# Editing a nanobody against a Vibrio lipoprotein-related protein

The target was a lipoprotein-related protein from Vibrio: MKRWMSIGLGVMAIGLSGCQSNEMQAMDKGASREQSVISGKVMYRERIALPDTAVLNVKLEDVSLADAPAKVLSEVELPTLGKQVPLAFTLPYDSEQIIDNHRYGLRIKIVDGERLLFINDYHIGVINDPESTDYVEAILKSAK

The starting nanobody, with both chains numbered sequentially as shown: EVQLVESGGGLVQAGGSLRLSCVASGITLDEIQNAWYRQPPGNERDWVATIIGDKTFYADSVKGRFTVSRDNAKNTLYLQMNSLEPEDTATYYCWDLFYEIWGQGTLVTVSS

All structures and binding changes here are computed predictions, and none was observed in an experiment.

## Round 1: Q to E at position 33, L to T at 97, F to L at 98

These edits were predicted to stabilize the complex, and the variant became the template. In CDR1, E33 kept glutamine's hydrogen bond to the backbone of target T90, lost the one to its side chain, and added packing against target L78. In CDR3, the smaller T97 gave up target L78 but stayed on A88 and F89. L98 lost a backbone hydrogen bond to target K83 while nestling against T80, L81 and K83.

The binder also shifted, bringing its I52 onto target L78 and breaking the salt bridge from its E100 to target K83. No single edit could claim the gain.

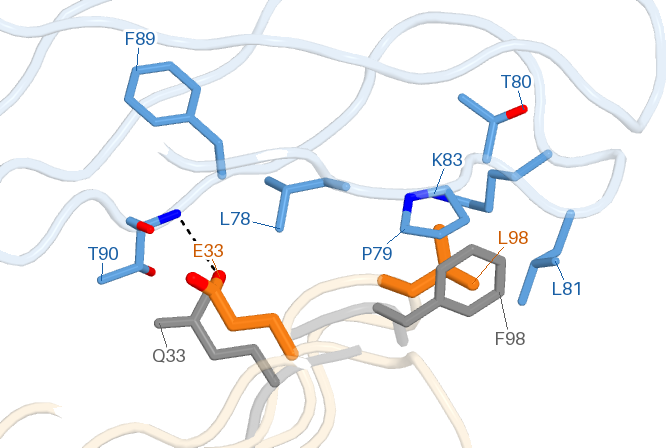
F to L at 98 and Q to E at 33 near target L78, L81, K83 and T90, with old side chains gray, new ones orange and target residues blue. Only one of the repeated predictions is pictured each time, with dashes for its possible hydrogen bonds; the text follows the consensus of the predictions, so the two can differ.

## Round 2: E to P at position 31, L to F at 98, E to I at 100

This set was expected to hurt badly, and the model could no longer place the binder reliably. Binder E31 had only grazed target P79, but E100 had formed a salt bridge with target K41, which isoleucine cannot do. Proline may also have constrained CDR1.

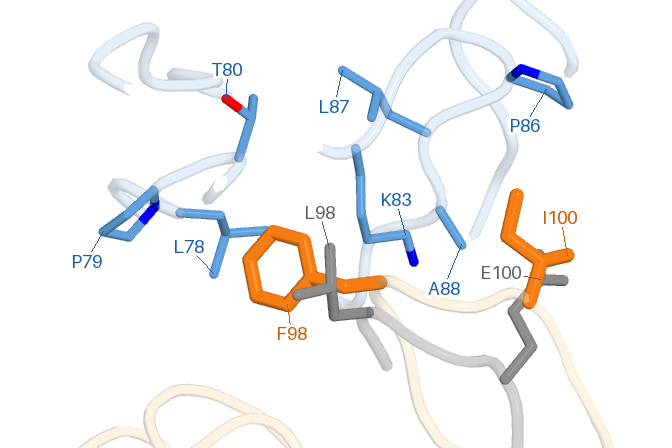
L to F at 98 and E to I at 100, with target T80, K83 and A88.

## Round 3: D to S at position 30, E to L at 31, I to V at 52

The combination was predicted to be beneficial and was carried forward. Binder position 30 had no lasting contact either way, and L31 brushed target P79 as glutamate had. In CDR2, I52 had packed against target V76 and L78, whereas V52 only skimmed V76, E77 and L78. These contacts did not explain the gain, which may have come from shedding CDR1's negative charges or from the accompanying shift in pose.

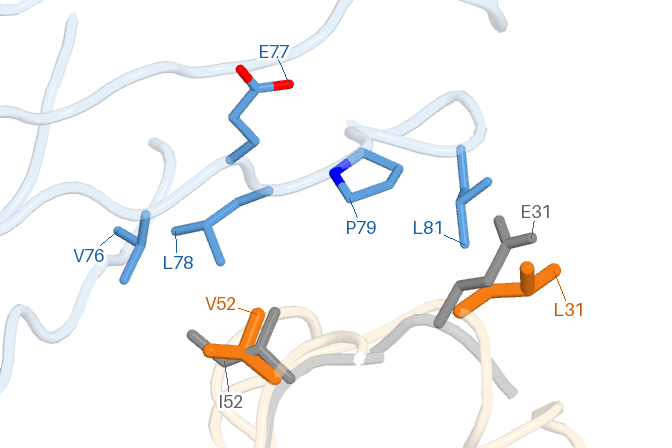
I to V at 52 and E to L at 31, with target V76, L78 and P79.

## Round 4: L to V at position 31, I to L at 32, E to L at 33

A strongly deleterious effect was predicted, with no dependable binding pose. Binder positions 31 and 32 had made only glancing contacts. The template's E33, however, now hydrogen-bonded to both the backbone and side chain of target T90. Leucine's side chain cannot make such bonds, so it was the likeliest culprit.

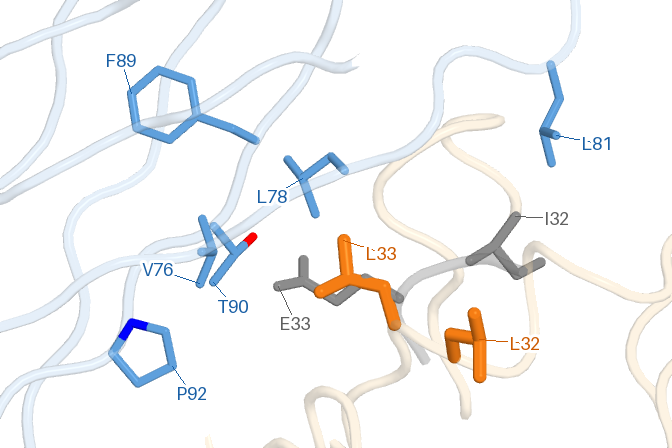
E to L at 33 and I to L at 32, with target L78, L81 and T90.

## Round 5: E to N at position 33, F to L at 57, E to V at 100

These changes were predicted to destabilize the complex severely, leaving its geometry uncertain. Asparagine is polar but shorter than the binder's E33, and may not have reached target T90. The edits also removed the F57 ring from target P92 and the charge that paired with target K41.

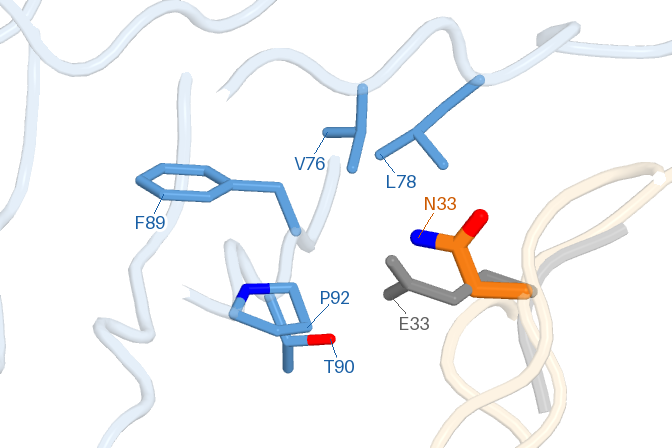
E to N at 33, overlaid on the template's pose, with target L78 and T90.

## Round 6: T to I at position 50, L in place of T at 97, Y to F at 99

The trio was expected to hurt considerably. Binder I50 still met target P92, and L97 added target L78 to its contacts with A88 and F89, but F99 lost tyrosine's packing against target K83.

As the pose moved, binder W47 left target P92 and gained Q35, while E33 lost target L78 and its bond to the T90 backbone. The larger L97 may have competed with E33 for the same surface.

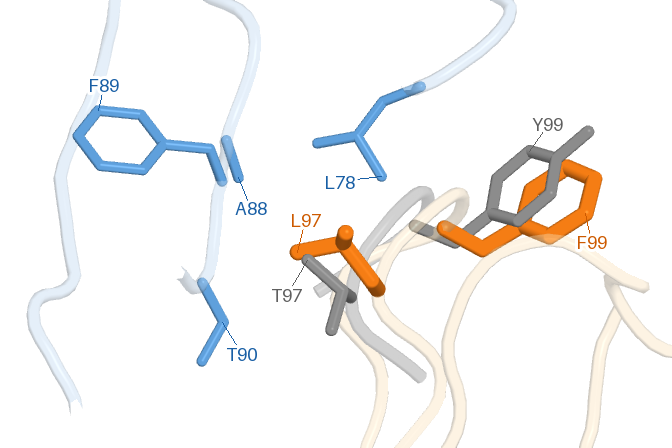
T to L at 97 and Y to F at 99, with the old binder overlaid on the new pose near target L78, A88 and F89.

## Round 7: E to I at position 33, F to L at 57, L to F at 98

The prediction was sharply deleterious, and no convincing pose emerged. Binder I33 had no polar group for target T90, and L57 offered target P92 no aromatic face. Phenylalanine at 98 had been accommodated in the starting design, so a simple lack of room was a doubtful explanation.

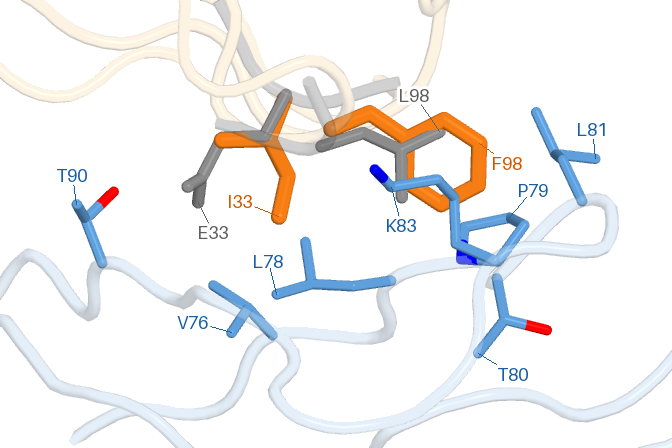
E to I at 33 and L to F at 98, overlaid on the template's pose, with target L81, K83 and T90.

## Round 8: L to I at position 31, I to L at 32, E to M at 33

This variant was predicted to destabilize the complex greatly. In a shifted pose, binder I31 packed against target P79 and L81, L32 still grazed L81, and M33 lay across V76, L78 and T90. The hydrogen bonds to target T90 were gone, however, and the extra hydrophobic contact apparently could not replace them.

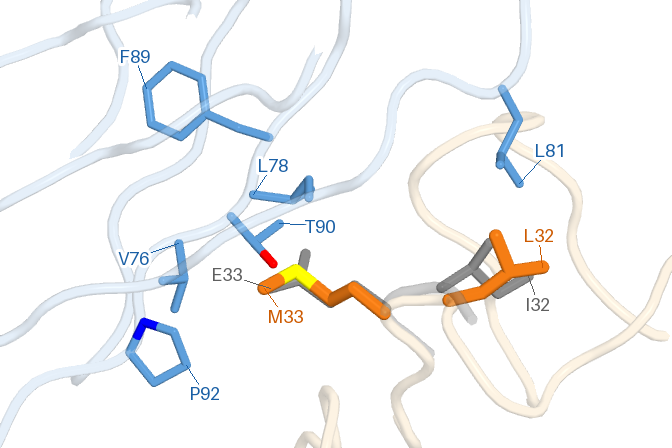
E to M at 33 and I to L at 32, with target V76, L78, L81 and T90.

## Round 9: E to L at position 33, K to Y at 55, F to Y at 57

Together these were expected to hurt a great deal, and the binder's placement became unreliable. Besides losing its polar link to target T90, the binder gave up K55, which had hydrogen-bonded to the backbone of target E75. Y57 preserved the ring that had rested on target P92, but its own effect could not be separated out.

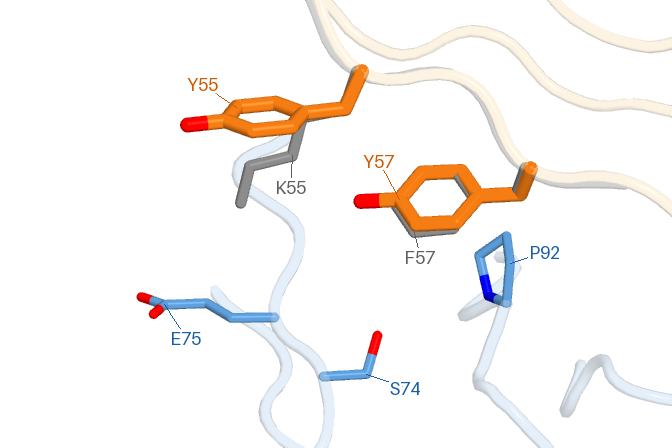
F to Y at 57 and K to Y at 55, overlaid on the template's pose, with target E75 and P92.

## Round 10: L to W at position 31, L to D at 98, E to Q at 100

The edits were predicted to be highly deleterious, and yielded no trustworthy pose. Aspartate put a short, charged group where binder L98 had packed against target T80, L81 and K83. Q100 kept glutamate's shape without the charge for target K41, and W31 added bulk at a marginal contact.

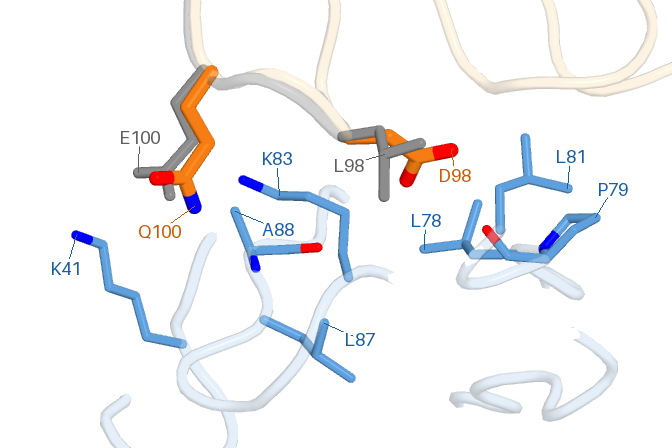
L to D at 98 and E to Q at 100, overlaid on the template's pose, with target K41, L81 and K83.

## Round 11: K to H at position 55, F to L at 57, L to Y at 98

Severe destabilization was predicted, with the docking unresolved. The binder's E33 and E100 were both intact, so they were evidently not sufficient. Histidine may have been too short to reach the backbone of target E75, while the other edits altered the packing on target P92 and around L81.

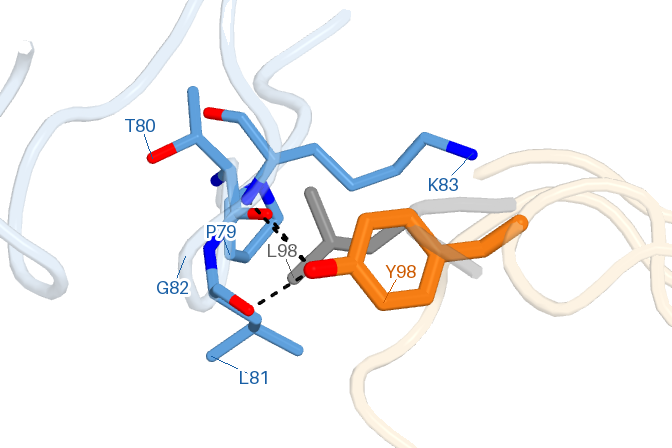
L to Y at 98, with target T80, L81 and K83.

## Round 12: E to Q at position 33, N to L at 34, T to L at 97

This combination was expected to hurt substantially, and no clear pose was found. Binder N34 had made no consistent target contact. Q33 and L97 restored starting residues beside target T90 and F89, undoing part of round 1, which hinted that the template relied on E33, T97 or both.

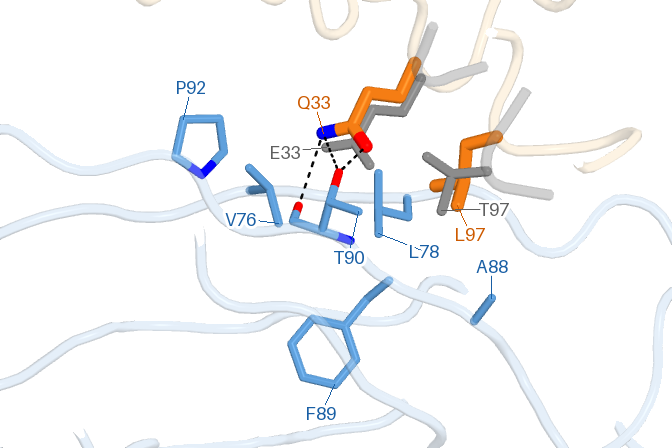
E to Q at 33 and T to L at 97, with target L78, F89 and T90.

## Round 13: E to V at position 33, F to Y at 57, L to M at 98

The model predicted a heavily destabilized complex and could not settle on an arrangement. Binder Y57 and M98 were fairly conservative replacements at the contacts with target P92 and L81. The short, nonpolar V33 was the stronger suspect, having no side-chain group to bond with target T90.

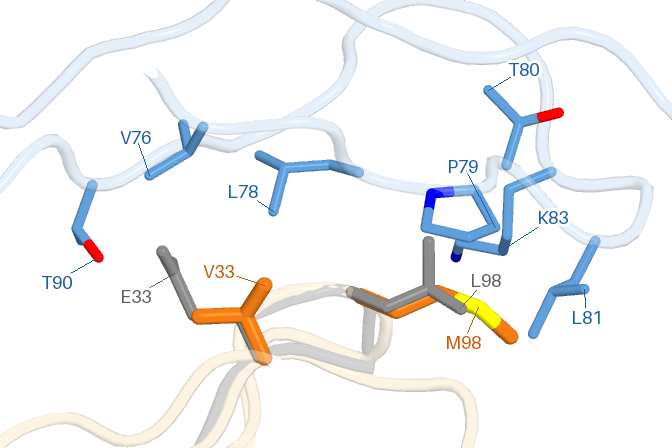
L to M at 98 and E to V at 33, overlaid on the template's pose, with target L81, K83 and T90.

## Round 14: L to I at position 29, I to L at 32, N to L at 34

These CDR1 edits were expected to help, and all entered the template. Binder positions 29 and 34 had no persistent target contact before or after, and L32 brushed target L81 as isoleucine had. The benefit was probably indirect, since the pose adjusted so that binder L31 packed against target L81 and F57 reached target V76. L32 and L34 had both appeared in losing variants, a reminder that a group's result need not apply to each member.

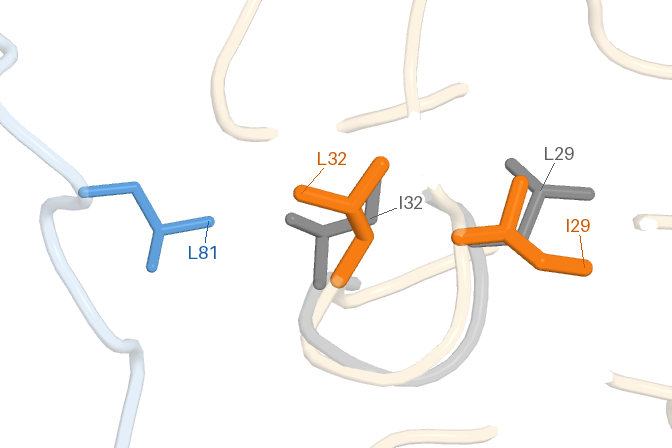
I to L at 32 and L to I at 29, with target L81.

## Round 15: E to V at position 33, T to E at 97, Y to D at 99

The changes were predicted to be very deleterious, leaving no credible pose. Binder V33 again lacked a polar group for target T90, E97 brought charge to the nonpolar A88 and F89 site, and D99 removed the ring that had leaned on target K83.

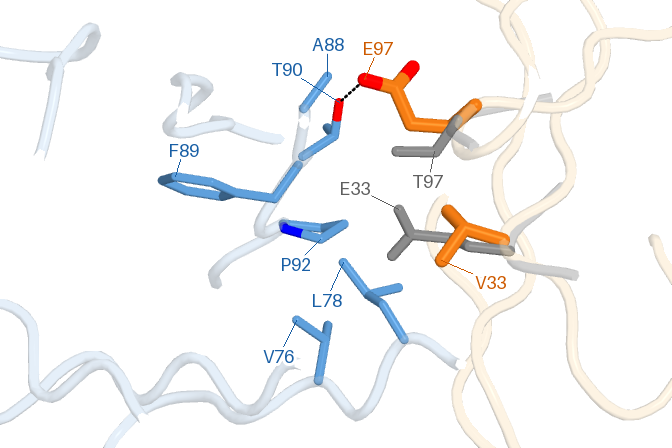
T to E at 97 and E to V at 33, with target A88, F89 and T90.

## Round 16: L to E at position 31, E to Q at 33, V to L at 52

This set was expected to hurt, though less than the earlier setbacks. Binder E31 still packed against target L81, and Q33 kept its hydrogen bonds to target T90 but lost its packing there. L52 extended from target V76 to L78, and in the shifted pose binder K55 lost target E75 and F57 left V76. The larger side chain at 52 may have displaced its CDR2 neighbours.

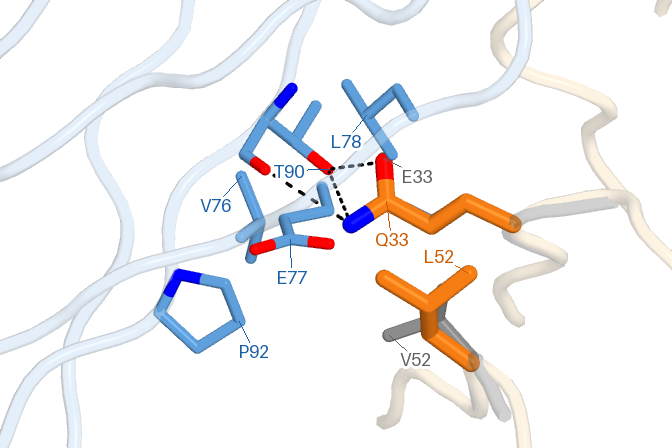
E to Q at 33 and V to L at 52, with the old binder overlaid on the new pose near target V76, L78 and T90.

## Round 17: L to G at position 32, E to D at 33, L to Y at 98

A large destabilization was predicted, and the pose was indeterminate. Binder D33 kept the charge but shortened the reach toward target T90. Glycine may have loosened CDR1, while Y98 replaced the leucine that had fitted against target T80, L81 and K83.

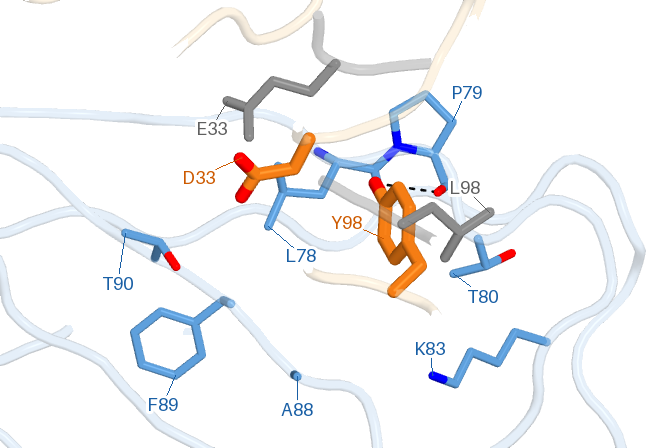
L to Y at 98 and E to D at 33, with target T80, K83 and T90.

## Round 18: L to S at position 31, L to F at 98, E to Q at 100

These edits were expected to hurt markedly, with no reliable pose. Binder S31 offered little hydrophobic surface to target L81, F98 changed the packing on that same loop, and neutral Q100 could not form the salt bridge with target K41.

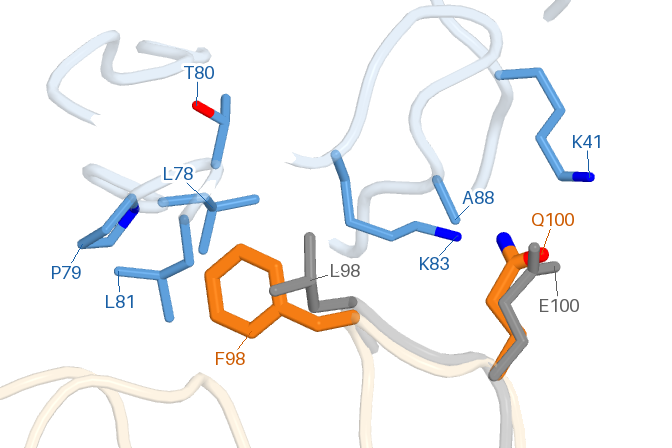
L to F at 98 and E to Q at 100, overlaid on the template's pose, with target K41, L81 and K83.

## What the predictions favor

The best design came from round 14 and combined the edits of rounds 1, 3 and 14. It was predicted to bind far better than the starting nanobody, with a confidently modelled interface.

Its sequence: EVQLVESGGGLVQAGGSLRLSCVASGITISLLELAWYRQPPGNERDWVATIVGDKTFYADSVKGRFTVSRDNAKNTLYLQMNSLEPEDTATYYCWDTLYEIWGQGTLVTVSS

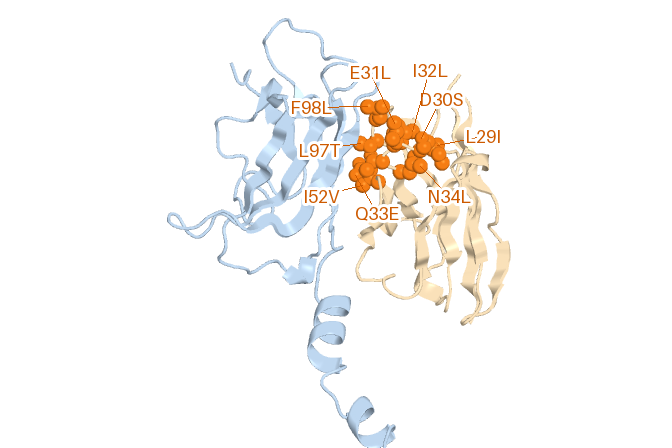
The final complex, with the target pale blue, the binder pale orange and side chains that differ from the start as orange spheres.

Because edits always came in groups, the preferences at individual positions remain inferences. The clearest was for glutamate at binder position 33, long enough to pack on target L78 and polar enough to hydrogen-bond with T90. In CDR3, the predictions favored a small T97 against target A88 and F89, an aliphatic L98 on the T80 to K83 loop, Y99 against K83, and an acidic E100 paired with K41.

Elsewhere, they favored binder L31 on target L81, a compact V52 on V76, K55 reaching the E75 backbone, and the F57 ring on V76 and P92. Binder W47 and T50 also packed against target P92. The framework's K63 formed a salt bridge with target D94, and its D60 hydrogen-bonded to target S95 despite nearby like charges, though neither was edited.

The changes to avoid, on these predictions, were nonpolar or shortened side chains at binder position 33, loss of charge at 100, extra bulk at 97, and replacement of K55, F57 or L98. Added hydrophobic contact did not pay when it came at the cost of the hydrogen bonds to target T90.